# Antibody Fv design against the mRNA interferase RelE/StbE

The target is the mRNA interferase RelE/StbE from Bacillaceae.

Target sequence: MTSNYRVIIEKKAEKFIKKQDVIRKKQIMKVIEQLQVDPYRVGNVKPVKGSDFETYRYRLGDFRLIYRIHNDELLILVLDIGPRGSIYK

Starting Fv, numbered sequentially along each chain: VH: QVQLQQSGAELVRPGTSVKVSCKASGYNFTSNSMEWIKQRPGQGLEWIGVILIREGVSNYNEKFRVKATLTADKSSSTAYMQLSSLTSDDSAVYFCARDQFKYWGQGTLVTVSA VL: DIVMTQAAPSVPVTPGESVSISCRSSKSLLSSNGKPNLFWFLQRPGQSPQVLIYRVSNRASGVPDRFSGSGSGTAFTLRISRVEAEDVGVYYCMQSVIFPVTFGSGTRLEIK

All structures and effects on binding described here come from a prediction model, not from laboratory measurement.

Variant 1. Relative to the starting design, H:V57I in CDR-H2 does not appreciably alter the predicted association with the target. (H: and L: mark the binder's heavy and light chains; target residues have no prefix.) Valine and isoleucine both rest against E10 and L77, so the extra carbon appears to fit without adding much. Elsewhere, L:F99 gains contact with V7. The starting design remains the best design so far.

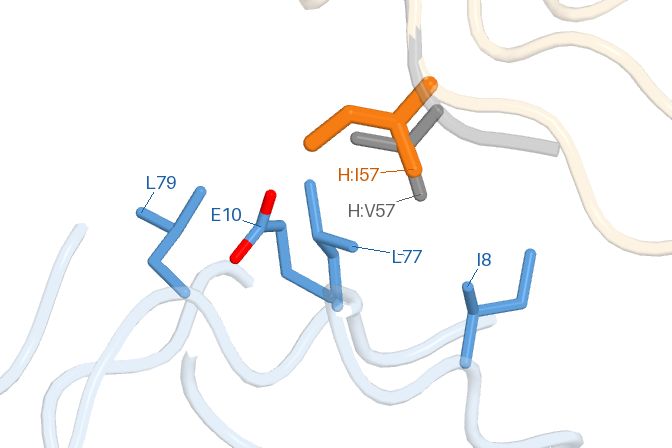
H:V57I near target I8, E10, L77 and L79, with the old side chain in gray, the new one in orange and target residues in blue. Dashes in these pictures mark polar contacts in a single prediction; the discussion ignores those that don't recur across predictions.

Variant 2. The prediction for H:L52Y in CDR-H2, with L:L30A and L:S31P in CDR-L1, is strongly unfavorable for binding. Beforehand, H:L52 lies against the strand residues I8, H70 and L77, the backbone of L:L30 hydrogen-bonds to T2, and L:S31 grazes T2 and N4. The variant cannot be placed reliably on the target, so its contacts are unknown. Tyrosine may crowd the strands, or proline may distort CDR-L1, but the effects cannot be separated. None of the mutations is kept.

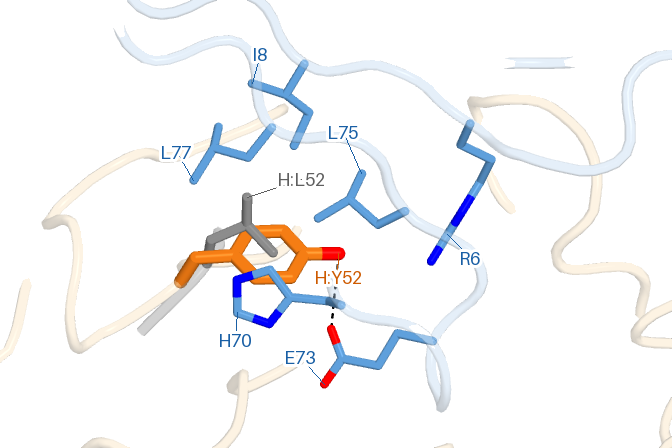
H:L52Y with target R6, I8, H70, E73, L75 and L77.

Variant 3. After H:N32Y in CDR-H1, together with L:L30Q and L:S31G, predicted binding is essentially unchanged. Tyrosine leans on E73 as asparagine does, and L:G31 still brushes N4. L:Q30 gives up the hydrogen bond to T2 and finds no lasting partner. That bond therefore seems dispensable, unless another mutation offsets its loss. The starting design stays.

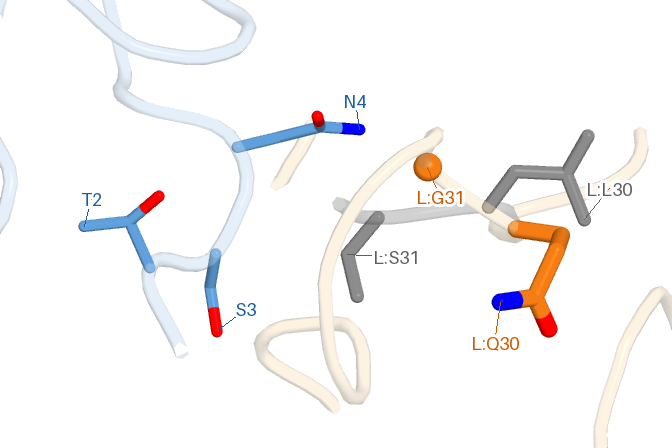
L:L30Q and L:S31G beside target T2, S3 and N4.

Variant 4. If L:L30S is made alone, binding is expected to be comparable to that of the starting design. The hydrogen bond to T2 survives, as suits a bond made by the binder's backbone, and H:E55 gains packing against R68. The leucine side chain seems to contribute little here. The mutation is not carried forward.

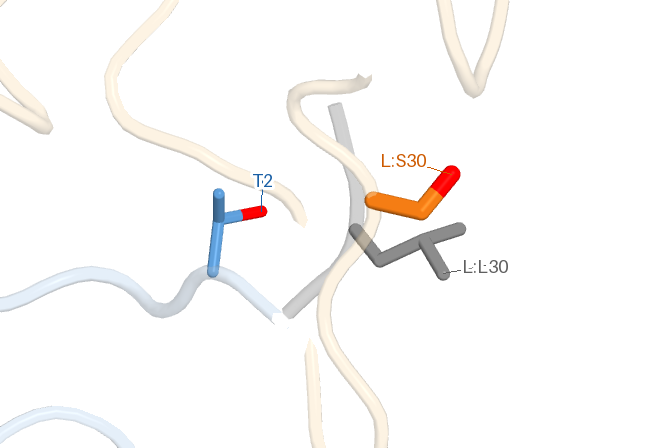
L:L30S beside target T2.

Variant 5. According to the model, H:S31V in CDR-H1 likely has little effect on binding. Serine only skims H70, and valine skims H70 and E73. The position probably lies too near the rim of the interface for a small hydrophobic group to become usefully buried. Serine stays.

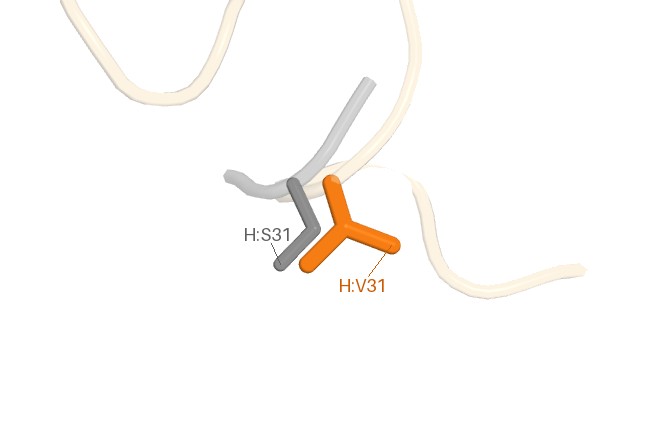
H:S31V, with no target residue close enough to be drawn.

Variant 6. Relative to the best design so far, H:L52W weakens the predicted association. Leucine fits against I8, H70 and L77, whereas tryptophan leaves the model without a dependable arrangement of the complex. Taken with the tyrosine in variant 2, this single mutation suggests that the strand surface leaves too little room for a large aromatic ring. Leucine is retained.

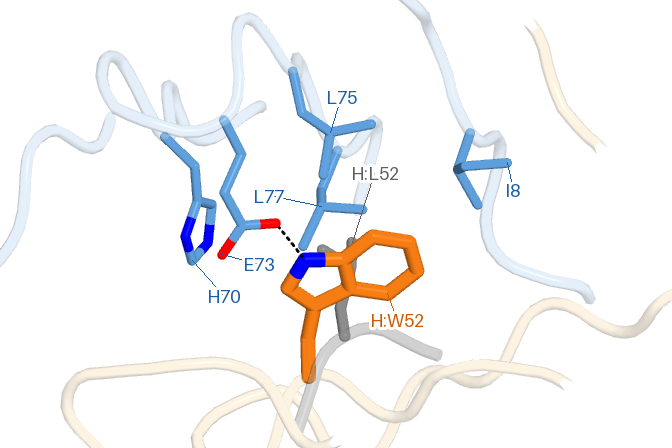
H:L52W with target I8, H70, E73, L75 and L77.

Variant 7. For H:Q100K in CDR-H3, L:N37Q in CDR-L1 and L:F99N in CDR-L3, the computed effect on binding is favorable. H:K100 keeps glutamine's contact with E73, adds L74 and hydrogen-bonds to the backbone of D72. A long, positive side chain plausibly suits this acidic stretch. L:Q37 loses asparagine's hydrogen bond to the N4 backbone and only brushes S3, N4 and L74. L:N99 settles against R6, whereas phenylalanine has no consistent contact. The backbones of L:L30 and L:V97 also gain hydrogen bonds, to N4 and Q36 respectively. No mutation can be credited individually, and all three enter the best design so far.

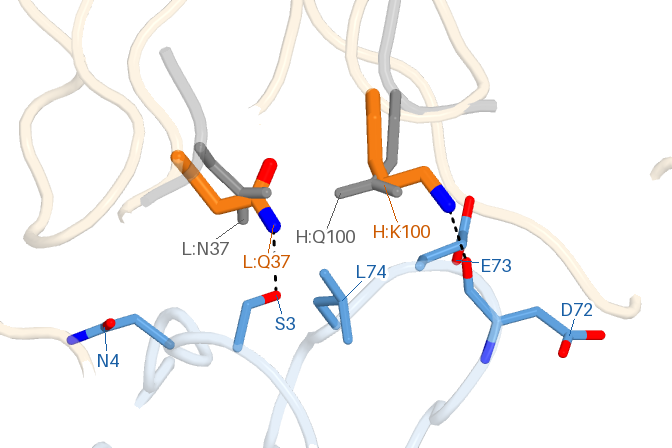
H:Q100K and L:N37Q with target S3, N4, D72, E73 and L74.

Variant 8. After L:N99K, predicted binding is sharply reduced compared with variant 7. Asparagine's contact with R6 gives way to a hydrogen bond from the lysine backbone to N4, and H:N32 loses contact with E73. A positive charge near R6 may be repelled, disturbing the fit as far away as the heavy chain. Asparagine stays.

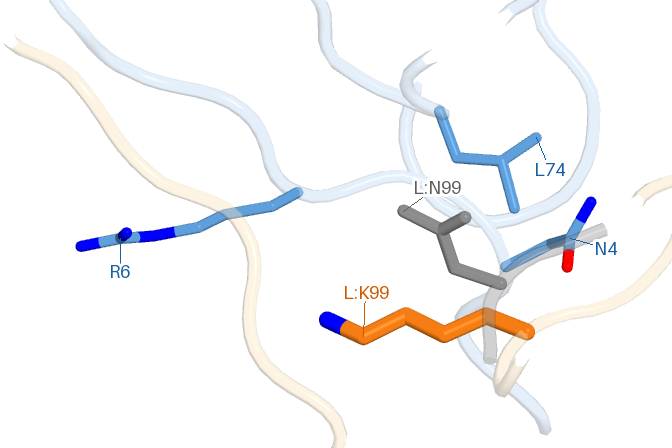
L:N99K with target N4, R6 and L74, the old binder laid onto the new pose.

Variant 9. If L:V97M is made in CDR-L3, binding is expected to be better. Valine contacts the target through a backbone hydrogen bond to Q36. Methionine instead bonds through its backbone to S3 and also lies against that residue, while L:L30 loses its bond to N4. The longer, unbranched side chain may adapt more easily to the target's N-terminal loop. The mutation is carried forward.

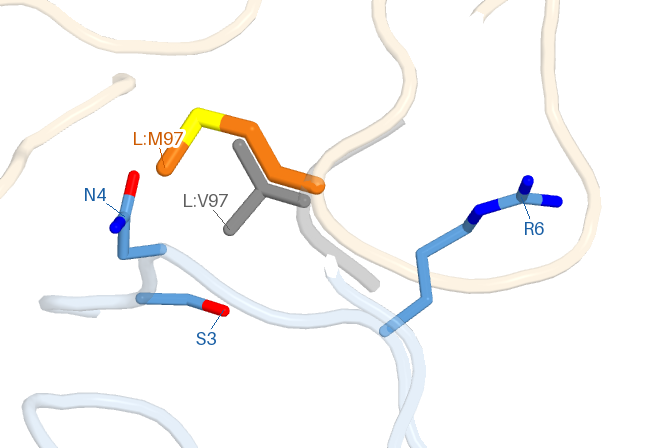
L:V97M beside target S3, N4 and R6.

Variant 10. The model indicates that H:S33Y in CDR-H1 likely diminishes binding severely. Serine hydrogen-bonds to E73 through both its backbone and its side chain, while the tyrosine variant yields no trustworthy placement on the target. Tyrosine also has a hydroxyl, but carries it at the far end of a ring that probably cannot fit so close to E73. Serine is retained.

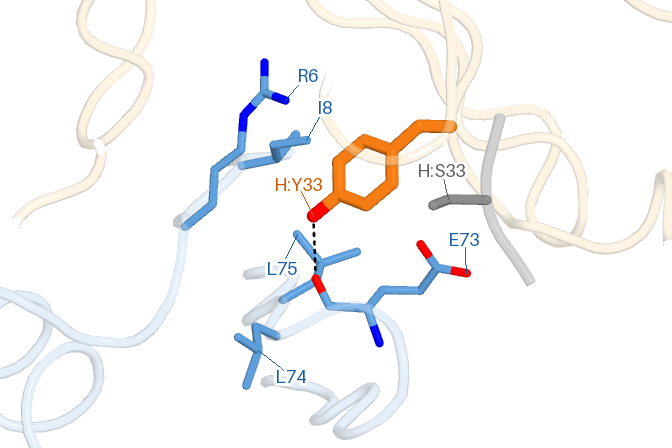
H:S33Y with target R6, I8, E73, L74 and L75.

Variant 11. Relative to the best design so far, now variant 9, L:L30Q leaves the modelled association about the same. Leucine at this stage touches T2 and shares a backbone-to-backbone hydrogen bond with S3, whereas glutamine makes no persistent contact. In line with variant 3, this position's hold on the target's N-terminus appears to matter little. The mutation is not kept.

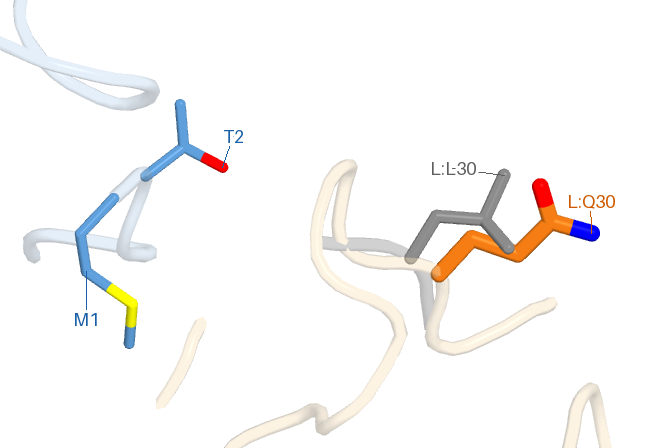
L:L30Q beside target M1 and T2.

Variant 12. The prediction for H:R54L in CDR-H2 is roughly neutral for binding. Leucine preserves arginine's contact with F53 but cannot form its salt bridge to D52, and H:E55 loses packing against R68. The salt bridge may be worth little because water competes for both charges. Arginine stays.

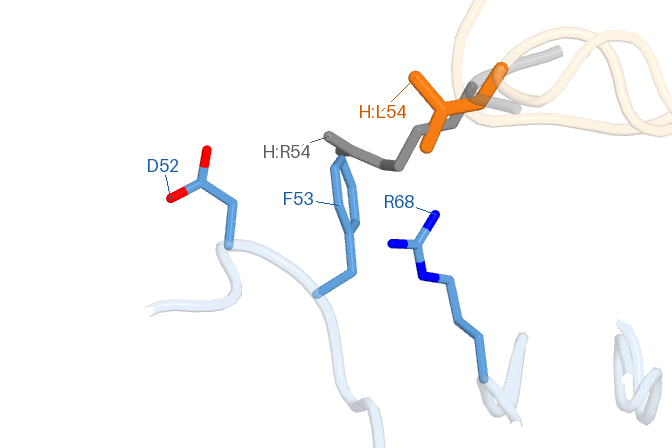
H:R54L with target D52, F53 and R68.

Variant 13. After H:L52Q and H:N59M in CDR-H2, together with L:L30Q, computed binding is about unchanged, although the Fv shifts on the target. H:Q52 keeps I8 and L77, trades H70 for L75 and hydrogen-bonds to E73. H:M59 adds I9 to the existing I8 contact, while L:Q30 leaves T2 and S3 and just reaches E33. H:R54 gains packing and a hydrogen bond with H70, plus a salt bridge to D72, but H:N32 and H:S33 let go of E73. These gains and losses seem to cancel, suggesting that E73 can be satisfied in more than one way. Variant 9 remains the best design so far.

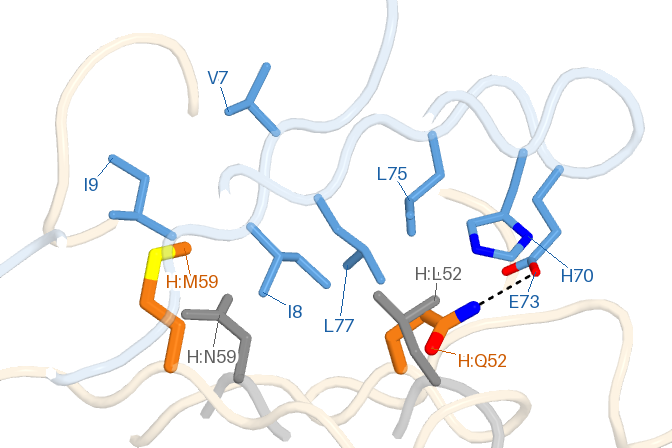
H:L52Q and H:N59M with target V7, I8, I9, H70, E73, L75 and L77.

Variant 14. If H:E35A in CDR-H1, H:L52I in CDR-H2 and H:F101Y in CDR-H3 are made together, binding is expected to be far poorer. Alanine removes the salt bridge to R6, and H:Y101 lacks even phenylalanine's faint contact with that residue. The Fv sits differently, with H:I52 against H70, E73 and L75 and no longer on I8 and L77. Losing the charge pair is a plausible cause, but isoleucine's different branching or the added hydroxyl could contribute. All three mutations are dropped.

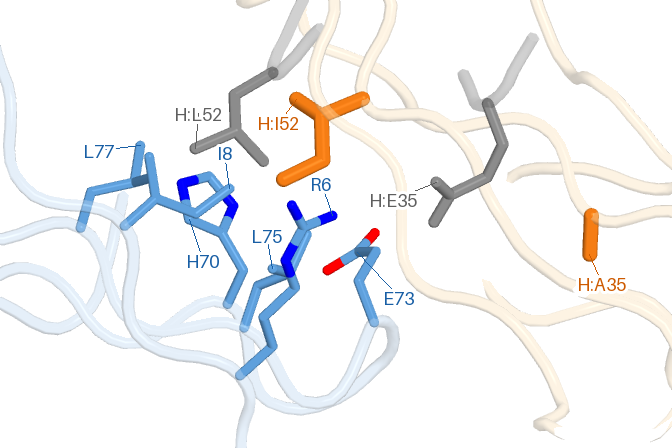
H:L52I and H:E35A with target R6, I8, H70, E73, L75 and L77.

Variant 15. According to the model, L:P100S in CDR-L3 likely enhances binding. Neither proline nor serine touches the target consistently, so direct contacts do not explain the gain. Elsewhere, L:S96 meets R6, L:L30 meets E33, and L:Q37 hydrogen-bonds to the N4 backbone while leaving L74. L:M97 loses its contacts with S3. Removing proline's backbone constraint may let the light-chain loops settle more favorably. The mutation joins the best design so far.

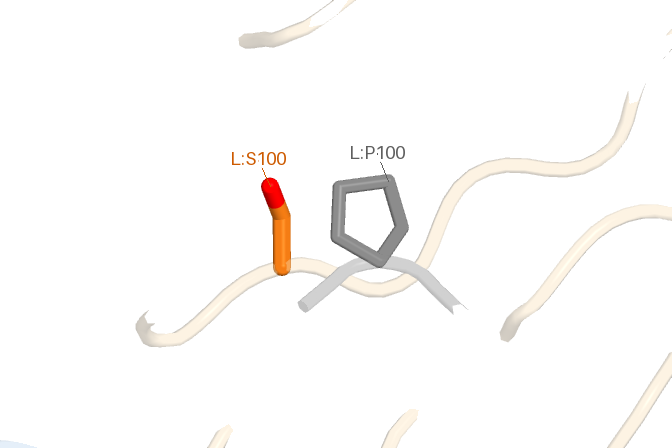
L:P100S, with no target residue near enough to be shown.

Variant 16. Relative to variant 15, the combination of H:E35Q, L:S32N in CDR-L1 and L:N99V greatly weakens the predicted association. Neutral H:Q35 has no salt bridge to R6 and instead touches and hydrogen-bonds to E73. L:N32 rests on T2, whereas serine grazes M1, N4 and V37. By this stage L:N99 pairs backbone to backbone with V7, lies against I9, and hydrogen-bonds to E14 and the I9 backbone. Valine, with no polar side chain, replaces this network with a backbone hydrogen bond to R6 and contact with I8. The Fv shifts and H:R54 gains a salt bridge to D52, but the H:S33 backbone bond to E73 is lost, as is the packing of H:E55 against R68 and L:L30 against E33. Either the missing charge or the missing asparagine network could account for much of the decline. None of the mutations is kept.

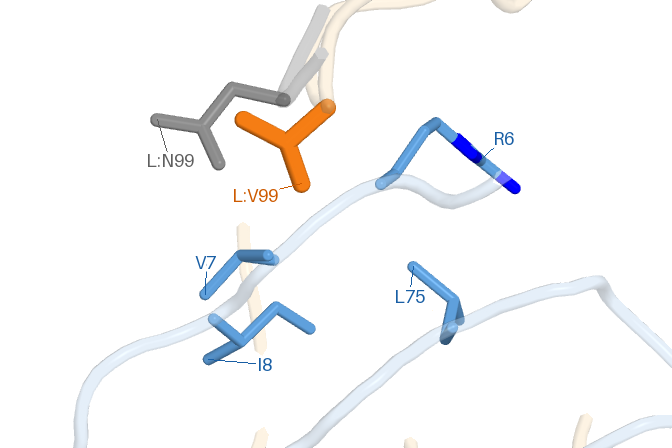
L:N99V with target R6, V7, I8 and L75, the old binder laid onto the new pose.

The best design overall is variant 15, which carries H:Q100K, L:N37Q, L:V97M, L:F99N and L:P100S. It is predicted to bind far better than the starting design, and its interface is modelled with confidence.

Final sequence: VH: QVQLQQSGAELVRPGTSVKVSCKASGYNFTSNSMEWIKQRPGQGLEWIGVILIREGVSNYNEKFRVKATLTADKSSSTAYMQLSSLTSDDSAVYFCARDKFKYWGQGTLVTVSA VL: DIVMTQAAPSVPVTPGESVSISCRSSKSLLSSNGKPQLFWFLQRPGQSPQVLIYRVSNRASGVPDRFSGSGSGTAFTLRISRVEAEDVGVYYCMQSMINSVTFGSGTRLEIK

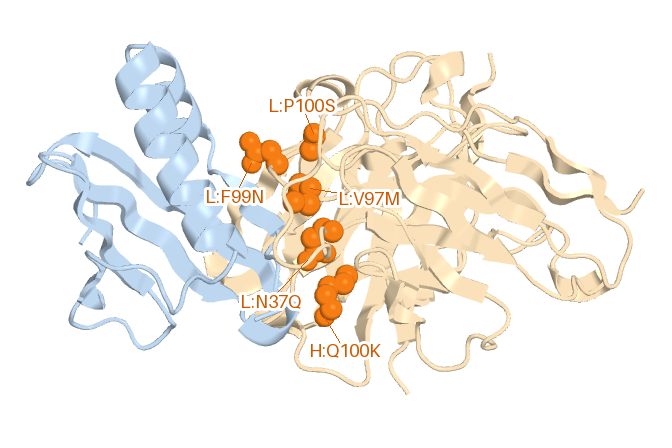
The whole final complex, with the target in pale blue, the binder in pale orange and side chains that differ from the start as orange spheres.

On the heavy chain, the predictions favor moderately sized side chains against the target's strands, surrounded by complementary polar groups. H:L52, H:V57 and H:N59 together cover I8, H70 and L77. Acidic H:E35 pairs with R6, and both variants that remove it fare far worse, though neither isolates it. H:E55, never mutated, pairs with R68 and hydrogen-bonds to H70. At D72 and E73, the favored design has a small hydrogen-bond donor, H:S33, and a long basic residue, H:K100, the latter tested only in combination.

On the light chain, the predictions favor a compact amide at L:N99 to engage V7, I9 and E14, methionine over valine at L:97, and serine over proline at L:100. In the final complex L:M97 bonds through its backbone to V7 and Q36, so the shape of CDR-L3 may matter as much as its side chains.

The substitutions tried at H:31, H:32, H:54, H:57 and L:30 bring no predicted gain. The changes to avoid are large aromatic rings at H:33 or H:52, lysine at L:99 and, on the evidence of combined mutations, neutralizing H:E35 or replacing L:N99 with a nonpolar residue.